Mutating a minibinder against a Nectriaceae tyrosine 3-monooxygenase/tryptophan 5-monooxygenase activation protein

Target sequence: MQGKKFVSPLDRSLQAHNTDVYGCSQVFLARLCGQAQRYDDMVPLLKQVVKRGGELSVDERNLLTTAFNNVFNTRRASWRTIFSIEKNEYKGSEKHLATIRGYRIKIENEIEEICRDVLDLLDQSLIPNASTGE

Starting sequence of the binder: NEKVEKLDKELDEAMKSTSPDSADRYEKIIERVEKELEDDDDDDGDEAQLRILAKIARAMKRLFKLAKQQ

This is the structural model for those sequences.
Amino acid sequence: MQGKKFVSPLDRSLQAHNTDVYGCSQVFLARLCGQAQRYDDMVPLLKQVVKRGGELSVDERNLLTTAFNNVFNTRRASWRTIFSIEKNEYKGSEKHLATIRGYRIKIENEIEEICRDVLDLLDQSLIPNASTGE
Amino acid sequence: NEKVEKLDKELDEAMKSTSPDSADRYEKIIERVEKELEDDDDDDGDEAQLRILAKIARAMKRLFKLAKQQ
């Protein structure tokens, strides 16, 4: 029986490596990150909230949307800036152009990774208990 | 380049909106990108930019549907 052995609700929250405390704090901290415009800090917290399983609340879903909107927006802004620099440097030094292209590709890879994060979260949210065998 | 800027602005508007239409806006962006890729030669960076916009739109469409399904 007690692999989750007799553990009070309070003890369980502590023994879950502060997961329940972290869970409540994670949502609150994610909201603070959003208010502070620290969206790169916001995403990992919400990924942990989803990883805990269960159905997401309306608030948690809205936080996810806000976080991903903003991390995409910051990357798009950077991407547009680098693309503009690339166009202005088109006839410049090949080394400068290669550097600029490399940085643009780095940003594009970050965007792809964020897209993958979204897809992974959707899989976790859509099938929270599929691993239970039914 | 003008088509990329127009689509980027449309994506920005879709991402700012909380209306029930947001998923349709993302879908329209995806369809426009696919149409532009058919019409455009591959002689510049427009193709790469259009593909990035479509990837973001697809991700946001799916995320928006999750947020609205309650």

All structures and effects on binding were computed with a model rather than measured.

The first trial combined Gln49Leu and Leu53Arg in the binder's third helix, where both original residues lay against the target's Trp79 and Gln49 also reached Phe83. According to the model, the pair likely diminished binding greatly. Leu49 kept both aromatic partners, but Arg53 only grazed Trp79, so the loss of hydrophobic cover on that ring was the more plausible cause.

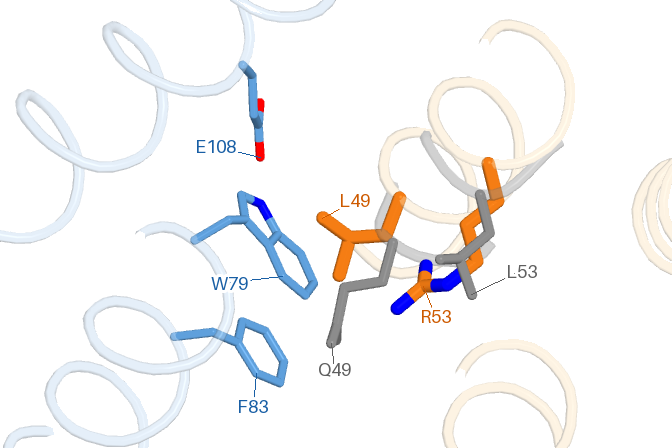
Gln49Leu and Leu53Arg near the target's Trp79, Phe83 and Glu108, with old side chains gray, new ones orange and target residues blue. The close-ups each come from a single predicted structure, whose polar contacts are dashed; only those that persist from model to model count as bonds in the text.

Leu11Asp and Leu66Asn replaced a first-helix leucine resting on the target's Arg76 and a third-helix leucine resting on its Leu122. With these introduced, predicted affinity fell steeply. Neither new residue held a contact, and the binder docked differently. Short polar side chains probably could not replace the leucines' nonpolar surface.

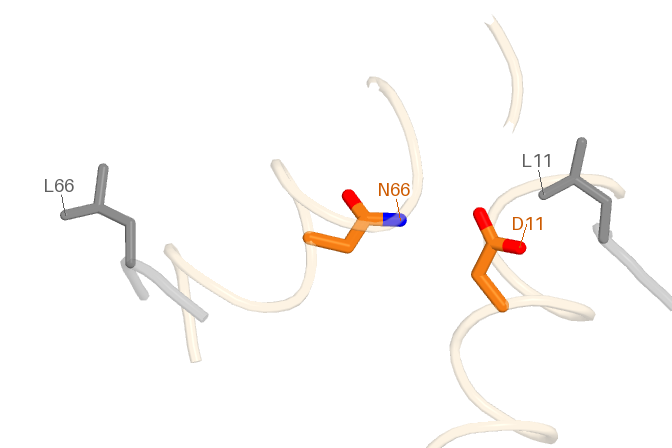
Leu11Asp and Leu66Asn, with the old binder overlaid on the new pose and no target residue near enough to draw.

Gln49Tyr and Leu66His put rings where the binder met the target's Trp79 and Phe83, and its Leu122, respectively. The variant's predicted affinity was roughly maintained. Tyr49 kept only Trp79, while His66 kept Leu122 and added the target's Leu126. A ring apparently offered enough packing surface at 66, where the smaller asparagine had found no partner.

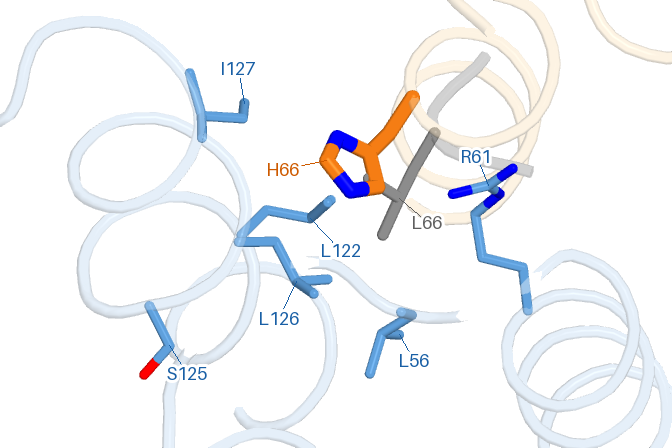
Leu66His among the target's Arg61, Leu122, Leu126 and neighbors.

Leu63Ile and Ala67Ser came next, late in the third helix. Leu63 sat among the target's Leu64, Thr65, Phe68 and Val118, and Ala67 brushed its Arg61, Asn62 and Thr65. The model suggested little effect on recognition of the target. Ile63 retained all but Leu64, and Ser67 settled against Arg61. The pocket around 63 seemed to accept either aliphatic shape.

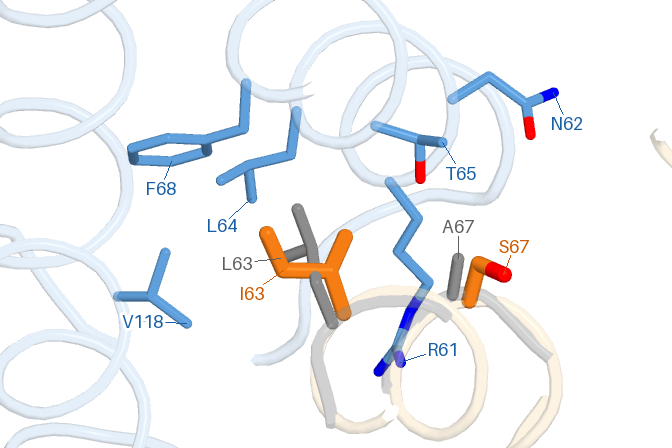
Leu63Ile and Ala67Ser with the target's Arg61, Thr65, Phe68, Val118 and neighbors.

Met15Gln was paired with Glu38Lys. Met15, in the first helix, leaned on the target's Asn69 and Phe72 and made a backbone hydrogen bond to Asn69, whereas Glu38, in the second, had no lasting contact. It seemed that the pair left predicted affinity higher, and both mutations went into the current lead. Gln15 hydrogen-bonded to the target's Asn73, and the binder's Leu66 gained the target's Arg61, Leu64 and Leu126. An amide plausibly suited this asparagine-lined patch, although Lys38, still off the interface, may have contributed indirectly.

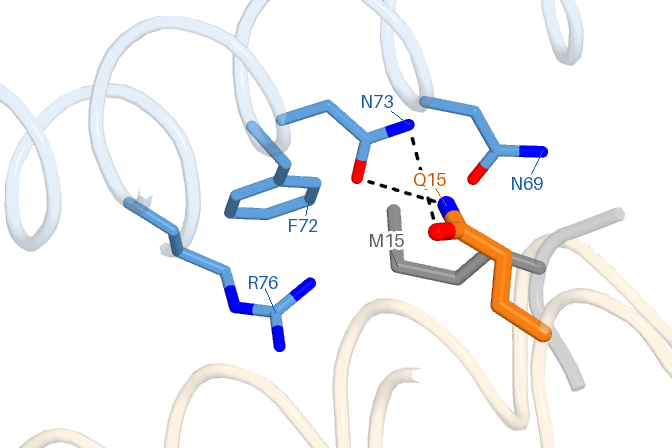
Met15Gln beside the target's Asn69, Phe72, Asn73 and Arg76.

Gly45Asp and Lys65Glu altered third-helix positions that had no regular partner on the target. Predicted binding was down against the current lead. Glu65 stayed clear, but Asp45 met the target's Phe83 and approached its Glu86, while the binder's Gln15 traded the target's Asn73 for Asn69 and Arg76. Repulsion between the neighboring carboxylates may have been part of the cost.

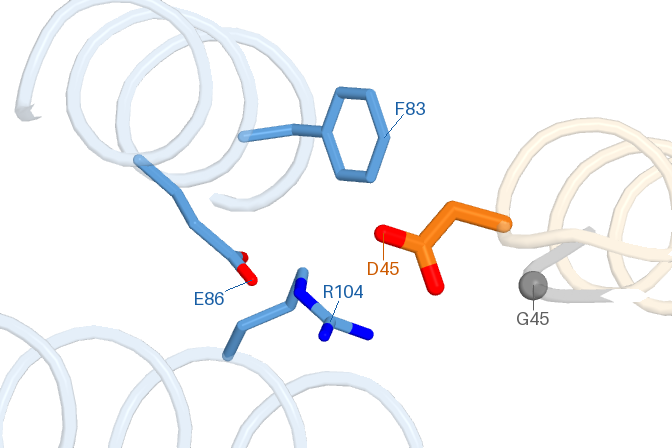
Gly45Asp near the target's Phe83, Glu86 and Arg104.

Asp8Glu and Arg62Met changed charged contacts on different helices. Asp8, on the first, formed salt bridges with the target's Arg76 and Arg80, and Arg62, on the third, lay across its Leu119 and Leu122 and paired with Asp123. From what the model said, these mutations likely weakened binding. Glu8 kept its salt bridges, but Met62 held only Leu122, and the binder shifted, taking its Leu53 off the target's Trp79. Reduced coverage at 62 was one possible reason.

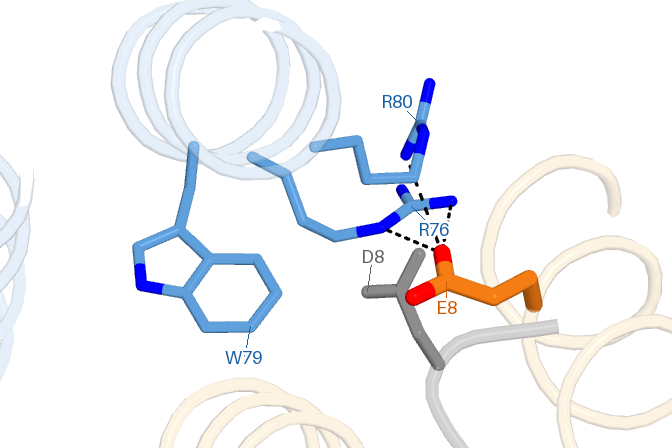
Asp8Glu with the target's Arg76, Trp79 and Arg80.

In the next trial, Leu11Lys replaced the leucine against the target's Arg76, and Ala59Thr enlarged a third-helix residue tucked among its Phe72, Cys115 and Val118. With both in place, predicted affinity dropped sharply. The model could not place the binder reliably, leaving no contacts to interpret. Lysine beside an arginine, or a branched polar group in a tight hydrophobic site, could each have been responsible.

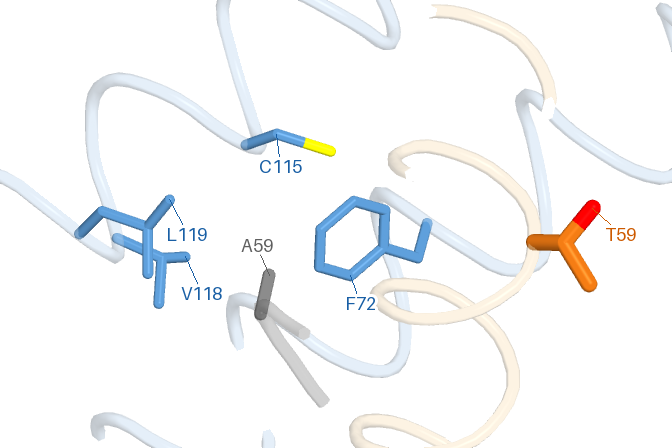
Ala59Thr overlaid on the earlier design's pose, with the target's Phe72, Cys115, Val118 and Leu119.

Val4Thr and Gln70Val lay at opposite ends of the binder, where Val4 skimmed the target's Trp79 and Gln70 its Val58 and Arg61. This variant's computed affinity decreased. Thr4 made no stable contact, and Val70 reached the target's Glu55 and Leu56 in a shifted pose. The binder's Gln49 and Leu53 left the target's Phe83 and Trp79, respectively, which perhaps outweighed the gain at the tail.

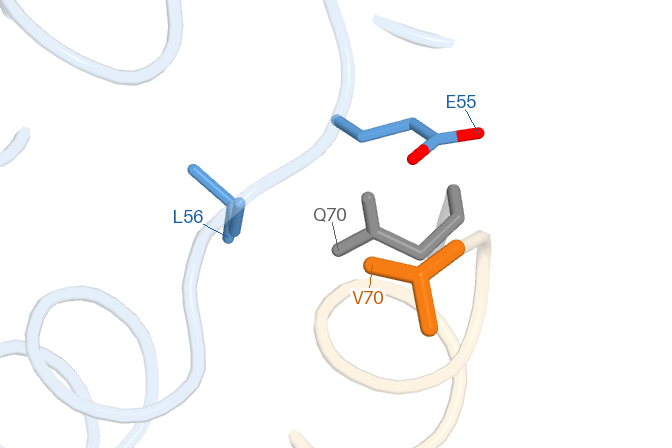
Gln70Val near the target's Glu55 and Leu56, with the old binder overlaid on the new pose.

Asn1Asp was tried with Met60Val. Asn1 only just reached the target's Phe83 and Lys87, while Met60, in the third helix, rested on its Phe72. The model suggested that the pair severely hindered recognition. The binder took a different pose, with Asp1 free and Val60 against the target's Cys115. Valine may have been too short to stand in for methionine, and it also favors helices less.

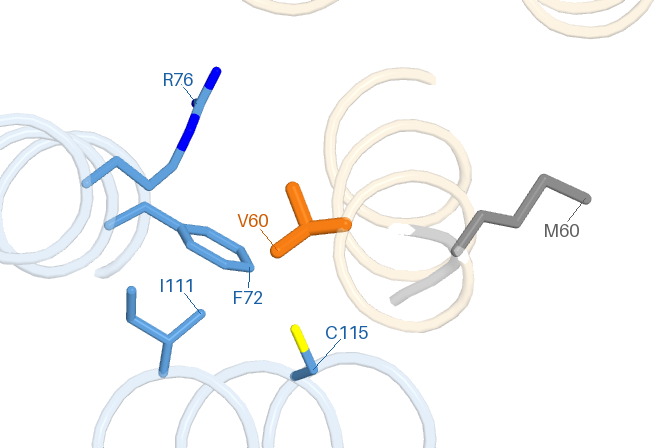
Met60Val with the target's Phe72, Arg76, Ile111 and Cys115, the old binder overlaid on the new pose.

Arg62Tyr and Gln69Met replaced the arginine spanning the target's Leu119, Leu122 and Asp123, and a third-helix glutamine with a backbone hydrogen bond to its Arg61. They appeared to leave predicted affinity about where it was. Met69 kept that bond, and Tyr62 covered both leucines without a salt bridge. Since Met62 had lost Leu119, covering the leucines looked more important than charge.

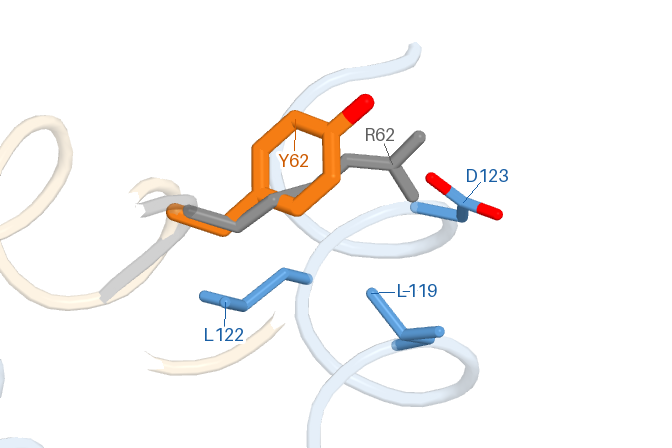
Arg62Tyr beside the target's Leu119, Leu122 and Asp123.

Asn1Asp returned, this time with Leu63Gln. Asn1 lay at the fringe of the target's Phe83 and Lys87, and Leu63 nestled against its Thr65, Phe68 and Val118. Predicted binding was far down relative to the current lead. Asp1 remained marginal, while Gln63 kept the leucine's neighbors and even hydrogen-bonded to the target's Asn69. Burying an amide where isoleucine had been tolerated probably cost more than that bond repaid, though Asp1 was never tested alone.

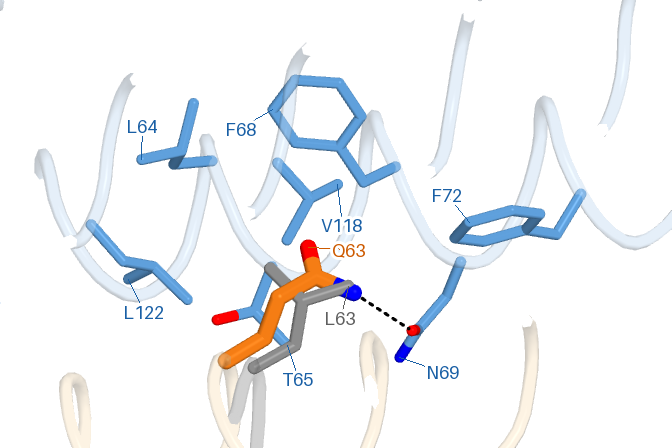
Leu63Gln among the target's Thr65, Phe68, Asn69, Val118 and neighbors.

Ala54Leu and Ala67Glu enlarged third-helix alanines, the former out of contact and the latter grazing the target's Thr65. By the model's account, they likely reduced binding. Leu54 found no partner, and Glu67 merely skirted the target's Arg61, Asn62 and Thr65. The binder's Leu66 lost its hold on the target's Arg61 and Leu64, so the end of the helix may have been unsettled.

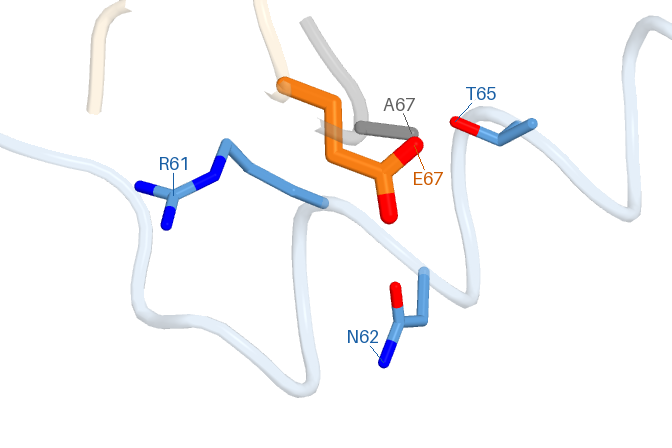
Ala67Glu near the target's Arg61, Asn62 and Thr65.

Asp8Gln and Ile56Asp moved a negative charge from the first helix to the third. Asp8 had paired with the target's Arg76 and Arg80, and Ile56 had touched its Phe72, Arg76 and Ile111. With the two introduced, modelled affinity held about steady. Gln8 lay on the target's Trp79 and Arg80 without salt bridges, but Asp56 paired with Arg76 while touching Phe72 and Cys115, and the binder's Asp12 picked up Arg80. Other acids had apparently taken over the work of Asp8.

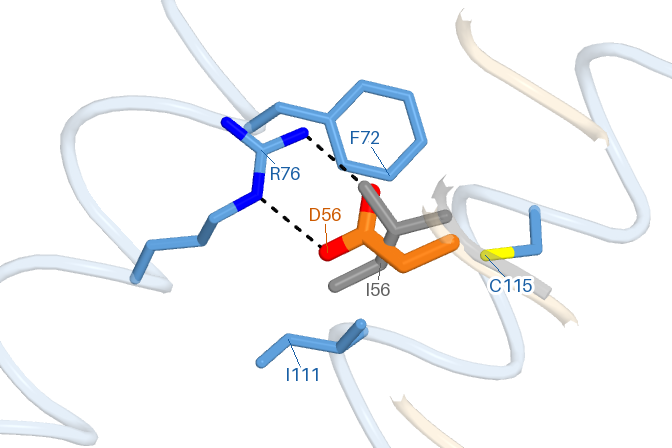
Ile56Asp with the target's Phe72, Arg76, Ile111 and Cys115.

Ile56Val and Ala67Gln trimmed the isoleucine touching the target's Phe72, Arg76 and Ile111 and lengthened the alanine near its Thr65. The variant's predicted affinity increased, and it became the current lead, retaining Gln15 and Lys38. Val56 fitted against the target's Phe72 and Cys115, while Gln67 lay on Thr65 and hydrogen-bonded to Asn62. Unlike glutamate, glutamine can donate hydrogen bonds, which may have suited this polar rim, but the gain could not be assigned to either mutation alone.

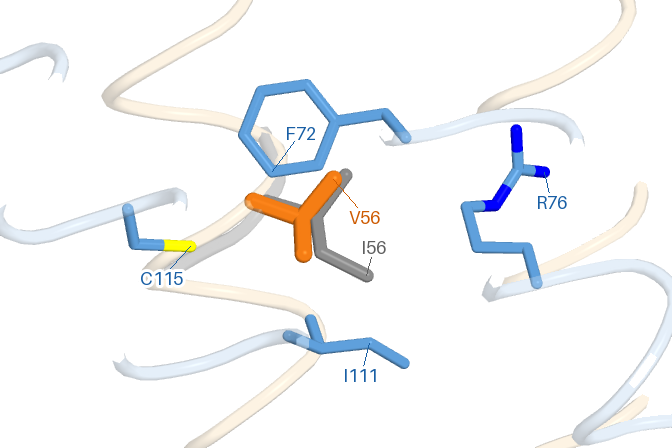
Ile56Val with the target's Phe72, Arg76, Ile111 and Cys115.

Gly45Asp was then combined with Ala59Ser. Gly45 had no partner, and Ala59 sat among the target's Phe72, Cys115 and Val118. The model suggested that recognition was badly impaired. Asp45 made no persistent contact this time, and in a shifted pose the binder's Ser59, Lys55 and Val56 all lacked contact with the target's Cys115. As with threonine, a hydroxyl at 59 was probably unwelcome, although Asp45 had also appeared in a weaker prediction before.

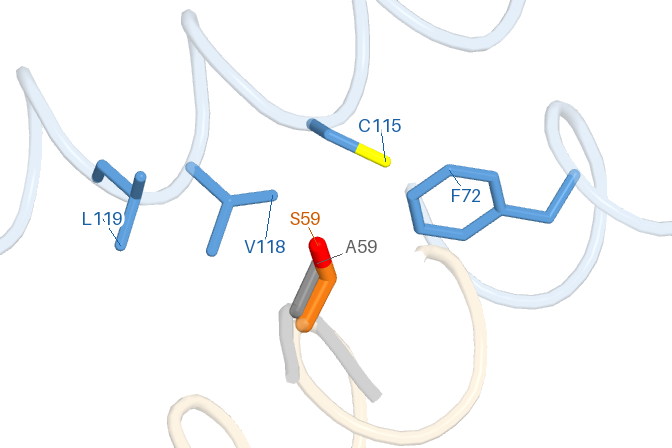
Ala59Ser among the target's Phe72, Cys115, Val118 and Leu119.

Ser22Thr and Gln69Ala involved a second-helix serine away from the interface and a glutamine that now only brushed the target's Arg61 and Ser131. They seemed to leave predicted affinity essentially unchanged. Thr22 stayed out of contact, and Ala69 made a backbone hydrogen bond to Arg61. As with methionine there, the side chain at 69 appeared to matter little.

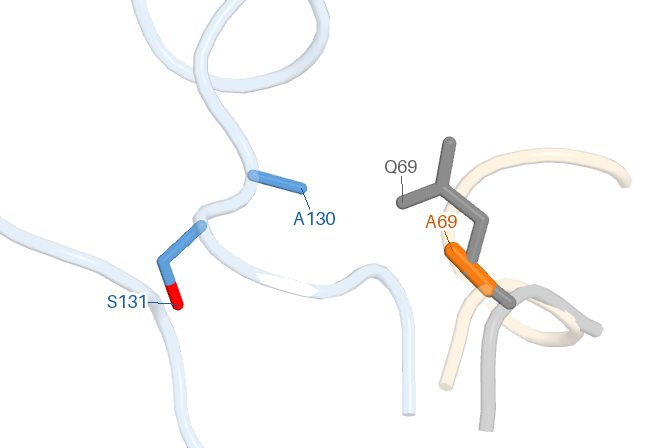
Gln69Ala near the target's Ala130 and Ser131.

Lys55Leu and Arg62Gln removed positive charges from the third helix. Lys55 paired with the target's Glu112 and touched Cys115, while Arg62 paired with its Asp123 and covered Leu119 and Leu122. Computed binding was far below that of the current lead. The binder docked differently, with neither new residue engaged. Losing the salt bridge at 55 together with the broad cover at 62 plausibly left the helix poorly anchored.

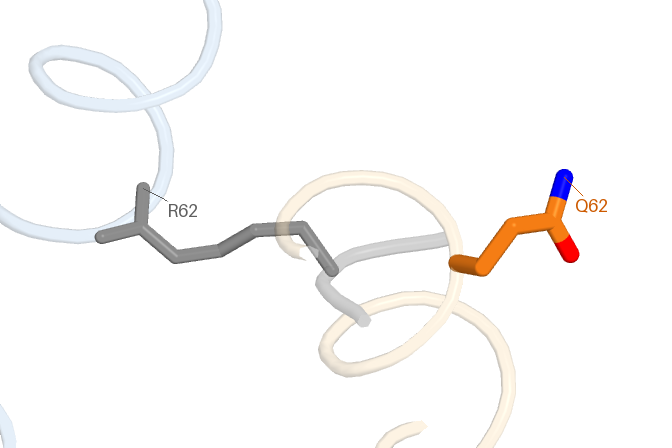
Arg62Gln, with the old binder overlaid on the new pose and no target residue near enough to draw.

The best design overall carried Met15Gln, Glu38Lys, Ile56Val and Ala67Gln. It was predicted to bind better than the starting design, with a confidently modelled interface.

Final sequence: NEKVEKLDKELDEAQKSTSPDSADRYEKIIERVEKELKDDDDDDGDEAQLRILAKVARAMKRLFKLQKQQ

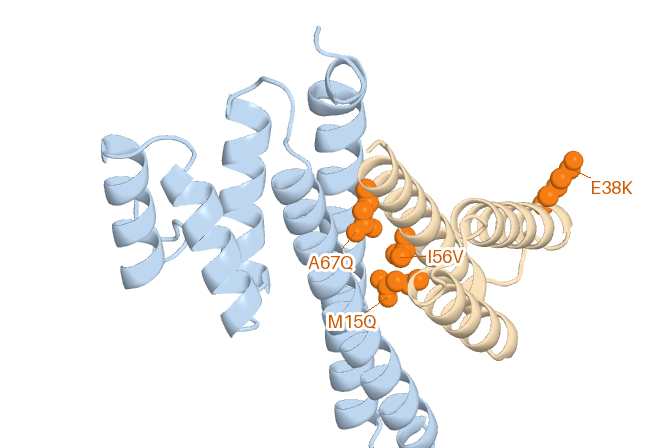
The final complex, with the target pale blue, the binder pale orange and the mutated side chains as orange spheres.

Because mutations always came in pairs, the preferences at single positions remain inferences. The predictions favored a largely nonpolar face on the binder's third helix: Leu53 on the target's Trp79, a compact Val56 and Ala59 against its Phe72 and Cys115, Met60 on Phe72, and leucine or isoleucine at 63 against Phe68 and Val118. Position 62 did best with a large side chain, arginine or tyrosine, covering the target's Leu119 and Leu122, and 66 accepted leucine or histidine.

Around that core, the predictions favored matching polar groups: binder acids such as Asp8 and Asp12 facing the target's Arg76 and Arg80, with Leu11 alongside, Lys55 opposite the target's Glu112, and glutamines at 15 and 67 reaching its Asn73 and Asn62. They argued against polar residues at 59 or 63, charges at 11 or 53, a short side chain at 60 and an acid at 45. Aspartate at 56 was tolerated when it could pair with the target's Arg76, but elsewhere an added hydrogen bond was no substitute for hydrophobic fit.